Biochemist: The target is a fatty acid-binding protein from Echinostomatoidea.

Its sequence: MTALIGEWEAVGHENLTAILAEIGTPEQVQRDVQGMRIRVTLDIQANEIFVRQSFDDKSFENTFVLGKEMQELTPDGRIVLATVTLESDIKLSHKQKHGFTETTIIRELVDDQMVTTFRIHDSTAKIYYKRIGDPQDTEKHFLHNVTDEDEEFEILSAEPE

The starting nanobody, numbered sequentially along the chain: QVQLVETGGGLVQAGGSLRLSCAASGSIFSIQAMGWFRQAPGKEREFVATISWIFGRAYYADSVKGRFTISRDNGKNMVYLQMHSLKPEDTAIYYCAARERQRGTGRITFDYWGQGTQVTVSS

Modelled complex:
């Protein structure tokens, strides 16, 4: 099991505004995020990883098959082609392709903190997280547990700009 | 539990404009994105546009880029599709959809659907 599995709360960040600006986030949102409680839940079962990203009381949930390129709707509303790879027990790579632009997200255990590094073009940002518990309410989100017949659509012309 | 109601459809001449509205009600706090889809007679339902709930980022199908604009009013729980330069090919039933959470297949999913509103563009 990877050491990154857990529920994590942000305790600091560096240069987050620059990354939010690079991905086209409105300026008011850039300011609002500075004061939000940011949490990440990571859980892994078999070859799947569940990621919950919370901004105050709102959450964005995605489940990925490790190593498989898949569509992802990001919290900031981009539709990207994402590949998530477990590099080691302490390092997770999450690449996002949006047009000719690639965003790289590295989640890595450094001492007792998870450090998430965002990189796009020449901009780099970091978020530092402390562990606050084990993942909660995740079982139903793994792909091998989905039994619902909800309508699902591939967004066939969601091309990156 | 979310209910979606579309309005604004109708008959319009080619080159004309229409504005579709979608009202969301029920347990809407957890909605993360909304969108518009359409289905022409004898064809599969296809994506038209989507907008993220919090940040307002919009995406469009290639066939409507530059002609259609999706927007939202969070205070009224409304999403709009402003359509300009309409073509006979745009004739379809237009559906509003909402995404509460990603489910299970690695595709973008929409959990709730309206009943649709007819748009007919005459030549």
């Amino acid at each position: 099991m990877t050491a990154l599995i857990g529920e994590w709360e942000a305790v600091g960040h560096e240069n987050l505004t620059a990354i939010l600006a690079e991905i086209g986030t409105p300026e008011q949102v850039q300011r609002d995020v500075q004061g939000m409680r940011i949490r990440v839940t990571l859980d892994i079962q078999a070859n799947e990883i569940f990621v919950r990203q919370s901004f105050d009381d709102k959450s964005f949930e995605n489940t990925f098959v490790l190593g498989k390129e898949m569509q992802e709707l990001t919290p900031d509303g981009r539709i990207v082609l994402a590949t998530v790879t477990l590099e080691s027990d302490i390092k997770l790579s999450h690449k996002q392709k949006h047009g000719f632009t690639e965003t790289t997200i590295i989640r890595e255990l450094v001492d007792d903190q998870m450090v998430t590094t965002f990189r796009i073009h020449d901009s780099t940002a970091k978020i530092y997280y402390k562990r606050i518990g084990d993942p909660q309410d995740t079982e139903k989100h793994f792909l091998h547990n989905v039994t619902d017949e909800d309508e699902e659509f591939e967004i066939l012309s969601a091309e990156p700009e | 539990q979310v209910q979606l109601v579309e309005t604004g459809g109708g008959l319009v001449q080619a080159g004309g404009s229409l504005r579709l509205s979608c009202a969301a009600s029920g347990s809407i706090f957890s909605i993360q994105a909304m969108g518009w889809f359409r289905q022409a007679p004898g064809k599969e339902r296809e994506f038209v546009a989507t907008i993220s709930w919090i940040f307002g980022r919009a995406y469009y199908a290639d066939s409507v880029k530059g002609r259609f604009t999706i927007s939202r009013d969070n205070g009224k729980n409304m999403v709009y599709l402003q359509m300009h330069s309409l073509k006979p090919e745009d004739t379809a039933i237009y559906y509003c959809a909402a995404r509460e959470r990603q489910r299970g297949t690695g595709r973008i999913t929409f959990d709730y659907w309206g009943q649709g509103t007819q748009v007919t563009v005459s030549s």

Structural biologist: All structures and binding outcomes here are computed, not measured.

Biochemist: Were the binder to carry Phe110Leu, in CDR3, how would it fare against the starting design?

Structural biologist: Likely far worse, so the start remains the running best. Phe110 only grazes target Glu151, yet with leucine the binder cannot be placed reliably. That contact doesn't explain the loss; perhaps the ring supports the loop's shape.

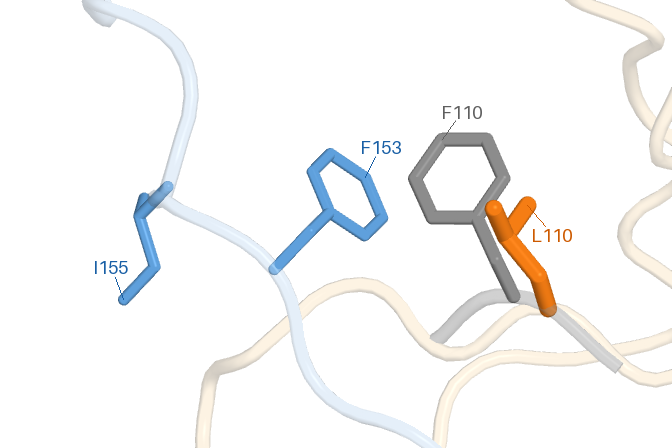
Phe110Leu near target Phe153 and Ile155, with the old side chain gray, the new one orange and target residues blue. The close-ups each come from a single predicted structure, whose polar contacts are dashed; some don't hold up in repeat predictions, and the text doesn't count them.

Biochemist: What's the likely effect of Arg107Leu, in CDR3?

Structural biologist: A large predicted gain, making this the running best. Arginine rests against target Glu154, while leucine also reaches Gln71, Glu152 and Phe153. Despite the acidic surroundings, a hydrophobic side chain seems to suit the aromatic ring and its neighbors' carbon stems.

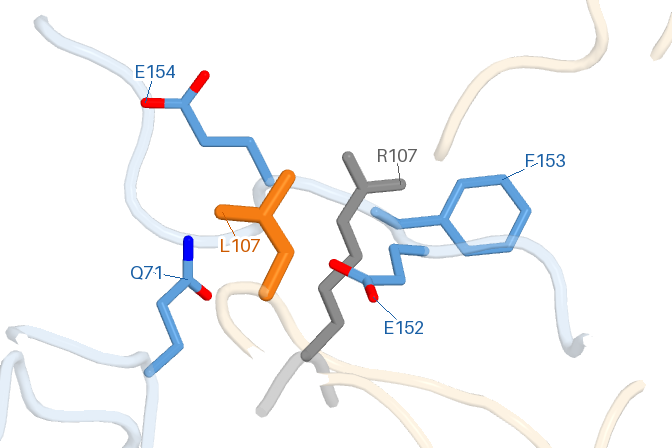
Arg107Leu with target Gln71, Glu152, Phe153 and Glu154.

Biochemist: Is Ile54Val, in CDR2, a neutral substitution?

Structural biologist: Yes, it's predicted to be neutral, and isoleucine stays. The shorter side chain trades target Lys58 for Phe60, plausibly an even exchange of packing.

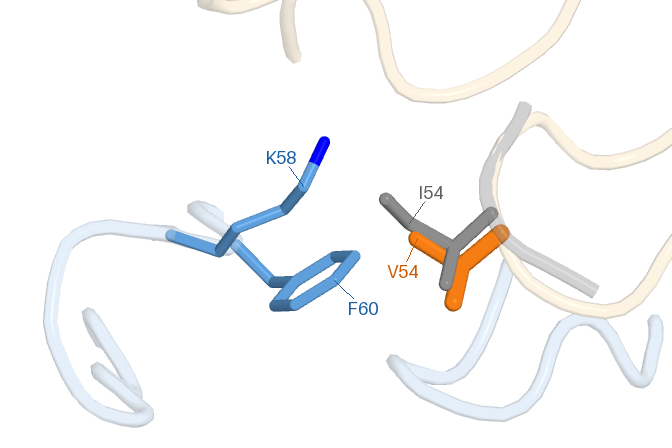
Ile54Val with target Lys58 and Phe60.

Biochemist: Does the CDR2 variant Ser52Asn bind more tightly than the running best?

Structural biologist: No, predicted binding is weaker, so serine stays. Asparagine keeps the contact with target Gly77 and adds a hydrogen bond to Pro75's backbone. However, binder Arg57 loses its bond to target Gly24, and binder Leu107 leaves target Gln71, which may outweigh that addition.

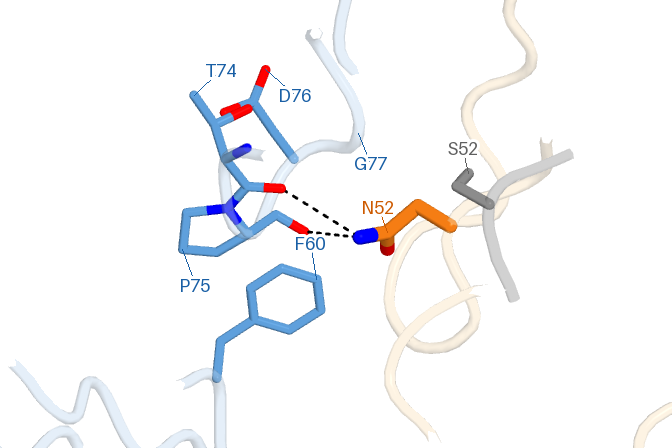
Ser52Asn with target Pro75, Asp76 and Gly77.

Biochemist: Following Arg57Lys and Tyr59His in CDR2, plus Ile108Leu in CDR3, how does the binder compare?

Structural biologist: It's expected to bind worse, so none is kept. Lysine lacks arginine's salt bridge to target Asp76, histidine loses tyrosine's hold on target Ile79, and leucine drops the backbone hydrogen bond to target Phe153. Any of these could be responsible.

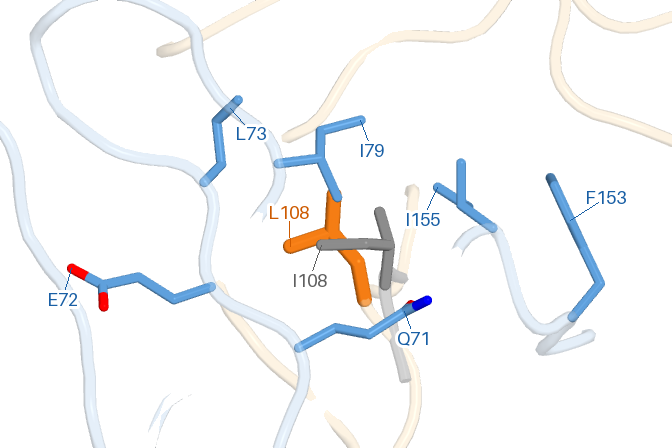
Ile108Leu with target Gln71, Leu73, Ile79, Phe153 and Ile155.

Biochemist: Is a variant with Tyr59Val and, in CDR3, Thr105Arg worse than the running best?

Structural biologist: No, it's predicted to be better, and both carry forward. Valine keeps only the packing against target Ile79, shedding tyrosine's hydrogen bonds. Arginine, like threonine, touches target Leu143 and bonds through its backbone to target Lys68 and Glu152. These contacts don't explain the gain or single out either substitution.

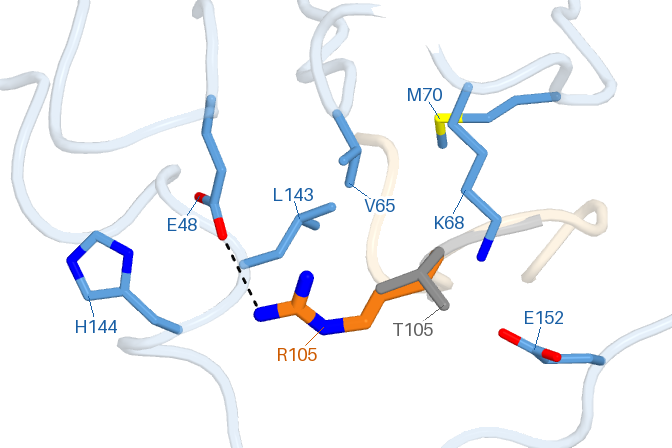
Thr105Arg with target Glu48, Lys68, Leu143 and Glu152.

Biochemist: How would the binder fare with Arg57Ser?

Structural biologist: Likely worse, so arginine stays. Serine touches target Pro26 and still bonds to Asp76's backbone, but gives up the Asp76 salt bridge and the packing against Gly77 and Arg78. It's probably too small to cover this patch.

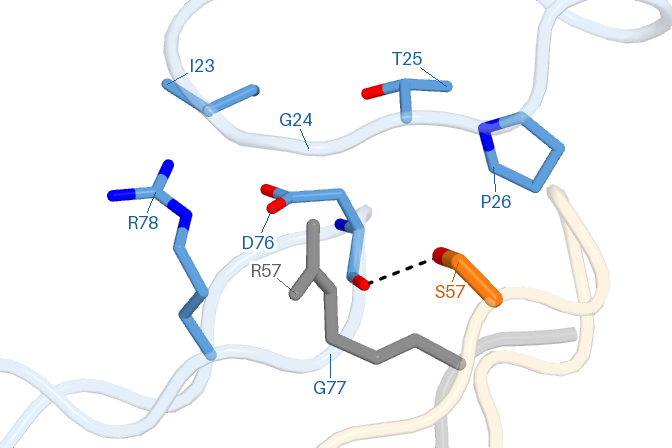
Arg57Ser with target Pro26, Asp76, Gly77 and Arg78.

Biochemist: What should we expect from Ile54Val with Arg57Leu?

Structural biologist: A predicted loss, leaving the running best unchanged. Valine exchanges target Lys58 for target Phe55 while keeping Phe60. Leucine meets target Pro26 and Asp76 but cannot form arginine's salt bridge. Farther away, binder Arg103 loses its bridge to target Asp150.

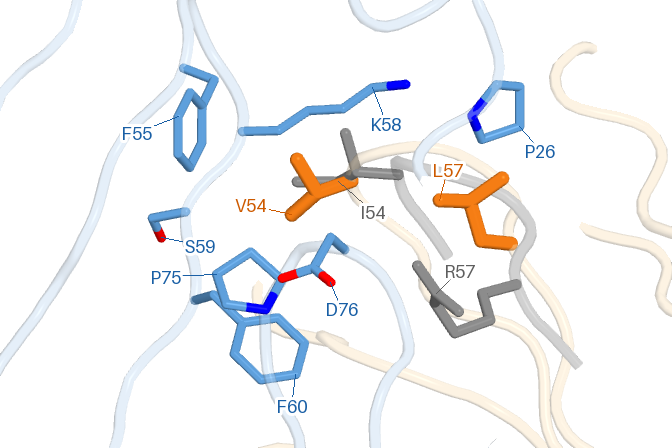
Arg57Leu and Ile54Val with target Pro26, Phe55, Phe60 and Asp76.

Biochemist: Is it neutral to combine Phe29Tyr in CDR1 with Ile108Leu and Thr109His in CDR3?

Structural biologist: No, it's predicted to be very detrimental, and is dropped. Tyrosine finds no lasting contact where phenylalanine brushes target Lys58. Leucine swaps target Glu72 for Ile79, and histidine keeps threonine's partners, target Asp150 and Glu152. Binder Arg103 again loses Asp150, possibly crowded out by histidine, though no substitution is isolated.

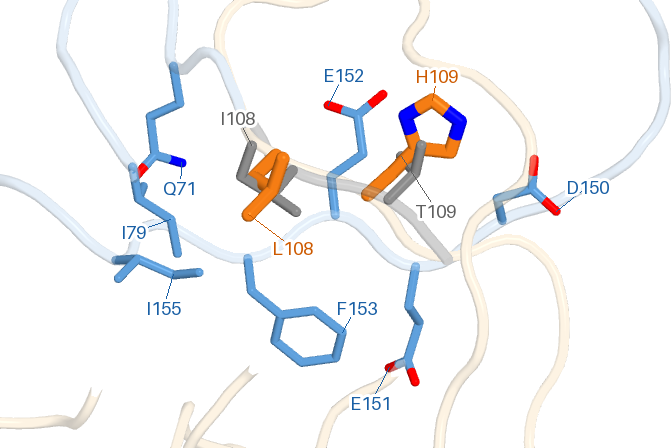
Ile108Leu and Thr109His with target Gln71, Ile79, Asp150 and Glu152.

Biochemist: Do Ser30Gly, Phe55Tyr and Gly106Glu, one in each CDR, tighten binding?

Structural biologist: No, modelled binding is weaker, and none stays. Binder position 30 has no stable contact either way. Glutamate retains glycine's backbone bond to target Gln71 and reaches Lys68. Tyrosine gains target Thr25 but leaves target Phe55 and Pro75; its hydroxyl may suit that nonpolar patch poorly.

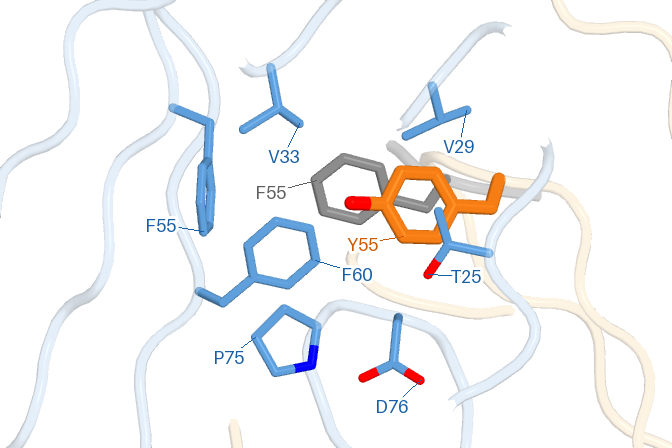
Phe55Tyr with target Thr25, Val29, Phe55 and Asp76.

Biochemist: After Ser52Asn, Ile54Val and Arg57Leu together, how does the binder compare?

Structural biologist: It's predicted to bind better and becomes the running best. Asparagine bonds to target Pro75's backbone, as serine does in this background. Valine adds target Phe55 and Ser59 to Lys58 and Phe60. Leucine forgoes the salt bridge but lies against target Pro26, Val29, Asp76 and Gly77.

Ser52Asn alone loses in an earlier round, as does the other pair without it. I infer that these CDR2 residues depend on one another to seat the loop.

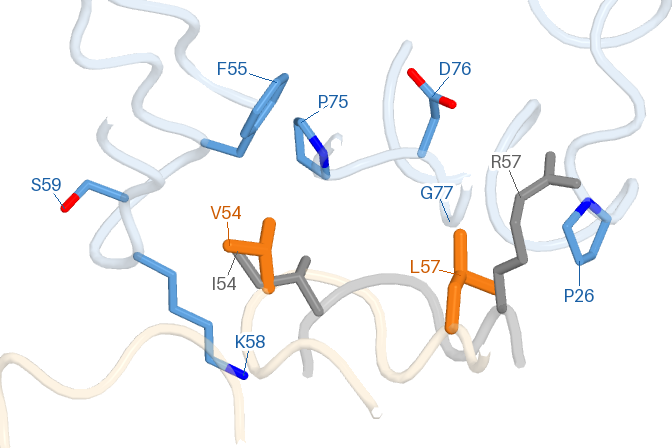
Arg57Leu and Ile54Val with target Pro26, Phe55, Ser59 and Asp76.

Biochemist: Is binding worse with Gln32Val in CDR1, plus Arg99Val and Gly106Thr in CDR3?

Structural biologist: Yes, far worse by prediction, so they're discarded. In the running best, glutamine touches target Phe60, and the original residues hydrogen-bond to target Glu61, Asn62 and Gln71, respectively. Valine side chains cannot make such bonds, but without a trustworthy model of the variant, the cause is uncertain.

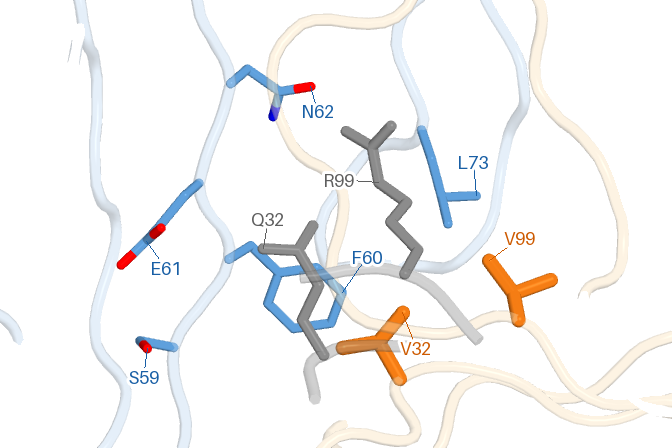
Gln32Val and Arg99Val with target Phe60, Glu61 and Asn62.

Biochemist: Were it to carry Phe55Leu, with Gly104Arg and Thr109Val in CDR3, how would it fare?

Structural biologist: Likely far worse, so the running best stands. Leucine loses the target's helical Val29 and Val33. Arginine reaches target Val146 where glycine only skims the surface, and valine leaves target Glu152 for Gln71 and Ile155. The whole binder shifts, breaking framework contacts with target Glu151, Phe153 and Ile155.

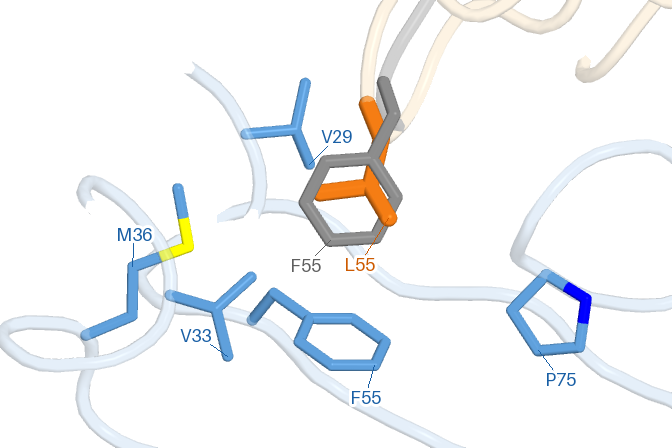
Phe55Leu with target Val29, Val33, Met36 and Phe55.

Biochemist: What's the likely effect of Trp53Glu in CDR2 with Arg103Met in CDR3?

Structural biologist: A large predicted loss; neither is kept. Tryptophan hardly meets target Lys58, to which glutamate makes a backbone bond. Methionine touches target Leu143 but surrenders the Asp150 salt bridge. Losing that charge pair may matter, as may removing tryptophan's bulk from the loop.

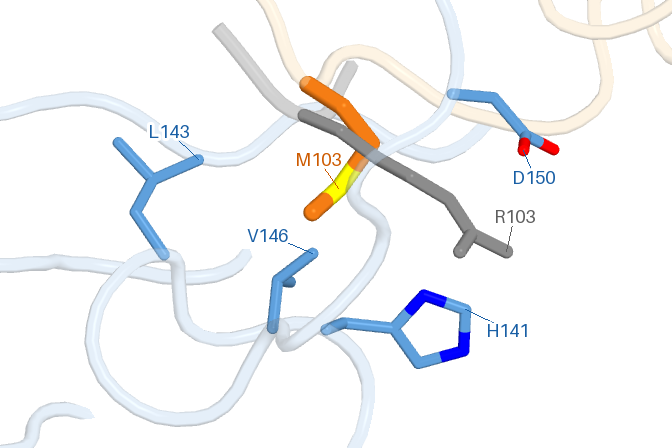
Arg103Met with target Leu143 and Asp150.

Biochemist: Are Gln32His, Phe55Asp and Leu107Arg neutral together?

Structural biologist: No, they're computed to be highly detrimental, and are dropped. No dependable complex emerges, so the new contacts are unknown. Aspartate puts charge where phenylalanine meets a hydrophobic patch, arginine reverses an earlier gain, and histidine may disturb glutamine's bond to target Glu61.

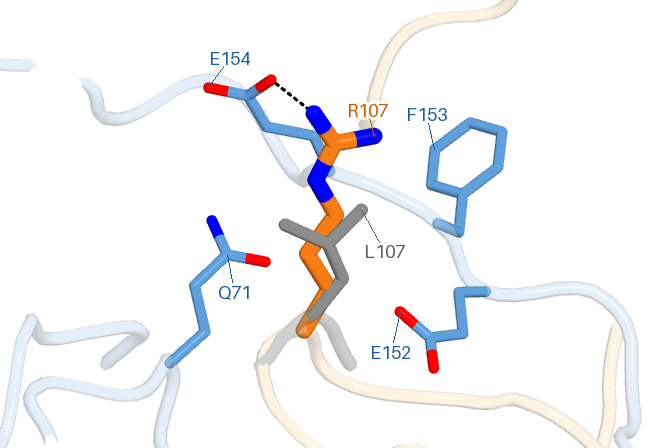
Leu107Arg with target Gln71, Glu152, Phe153 and Glu154.

Biochemist: Does Thr50Lys, in CDR2, bind more tightly when paired with Thr109Ser?

Structural biologist: No, predicted binding is far weaker, and both threonines stay. Thr50 lightly touches target Leu73, and Thr109 rests on target Glu152. The variant's placement is unresolved; lysine may be too long for its space, while serine removes a methyl group available for packing.

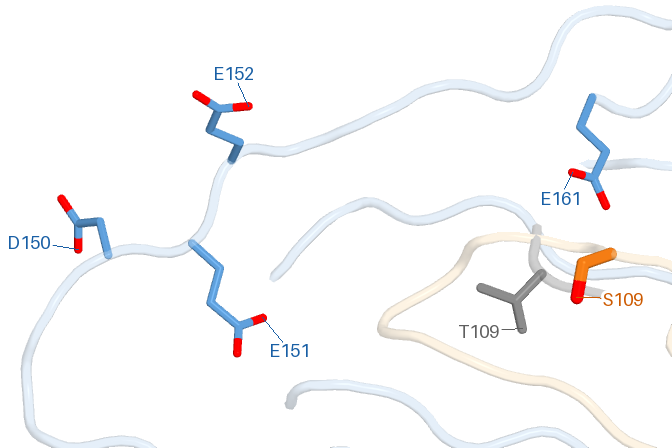
Thr109Ser with target Asp150, Glu151 and Glu152.

Biochemist: Following Arg101Val, in CDR3, how does the binder compare?

Structural biologist: It's expected to bind worse, so arginine remains. Arginine only brushes target Lys140, whereas valine contacts target Glu61 and His141. Binder Ile108, however, loses a backbone hydrogen bond to target Gln71, suggesting a cost elsewhere in the loop.

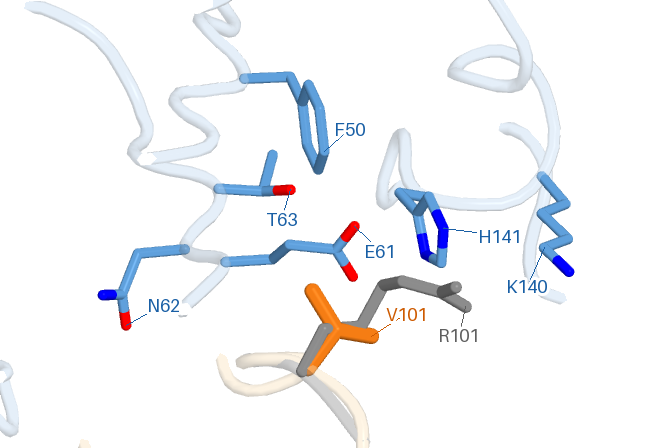
Arg101Val with target Glu61, Lys140 and His141.

Biochemist: Is the variant with Leu57Phe, Arg101Pro and Leu107Met worse than the running best?

Structural biologist: Yes, it's predicted to be far worse, with no convincing bound arrangement, and isn't kept. Replacing the leucines could upset their fit around target Pro26 and Phe153, and proline could distort CDR3 near target Lys140. This round cannot separate those effects.

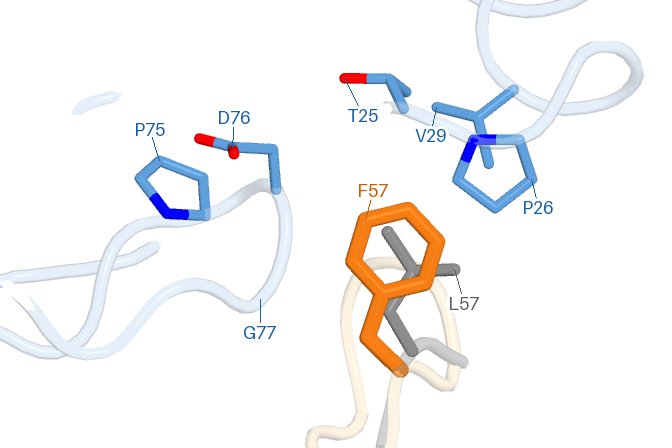
Leu57Phe with target Pro26, Val29, Asp76 and Gly77.

Biochemist: Which design is best overall?

Structural biologist: The one carrying Ser52Asn, Ile54Val, Arg57Leu, Tyr59Val, Thr105Arg and Arg107Leu. It's predicted to bind far better than the start, with a confidently modelled interface.

Its sequence: QVQLVETGGGLVQAGGSLRLSCAASGSIFSIQAMGWFRQAPGKEREFVATINWVFGLAVYADSVKGRFTISRDNGKNMVYLQMHSLKPEDTAIYYCAARERQRGRGLITFDYWGQGTQVTVSS

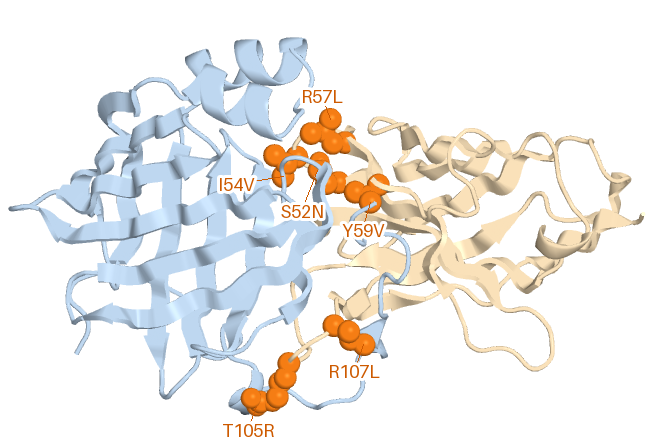
The final complex, with the target pale blue, the binder pale orange and the substituted side chains as orange spheres.

Biochemist: What does this target want from a binder?

Structural biologist: The predictions favor hydrophobic packing in two areas. In CDR3, Leu107, the clearest single gain, joins Ile108 against target Gln71 and the stretch from Glu152 to Ile155, supported by framework Phe37, Phe47 and Trp113. In CDR2, Phe55 covers target Val29, Val33 and Met36, flanked by aliphatic Val54, Leu57 and Val59. Val54 and Leu57 are favored as a set with Asn52.

Polar contacts complete the interface. Binder Gln32 and Arg99 hydrogen-bond to target Glu61 and Asn62, while binder Gly106, Ile108 and Phe110 pair their backbones with target strands. Binder Arg45, Arg103 and Arg105 form salt bridges with target Glu151, Asp150 and Glu48, respectively.

The predictions argue against Phe110Leu and Arg101Val, however sparse the original contacts look. They also disfavor the combinations that replace binder Phe55 or Ile108, put lysine at position 50, or sacrifice Arg103's salt bridge.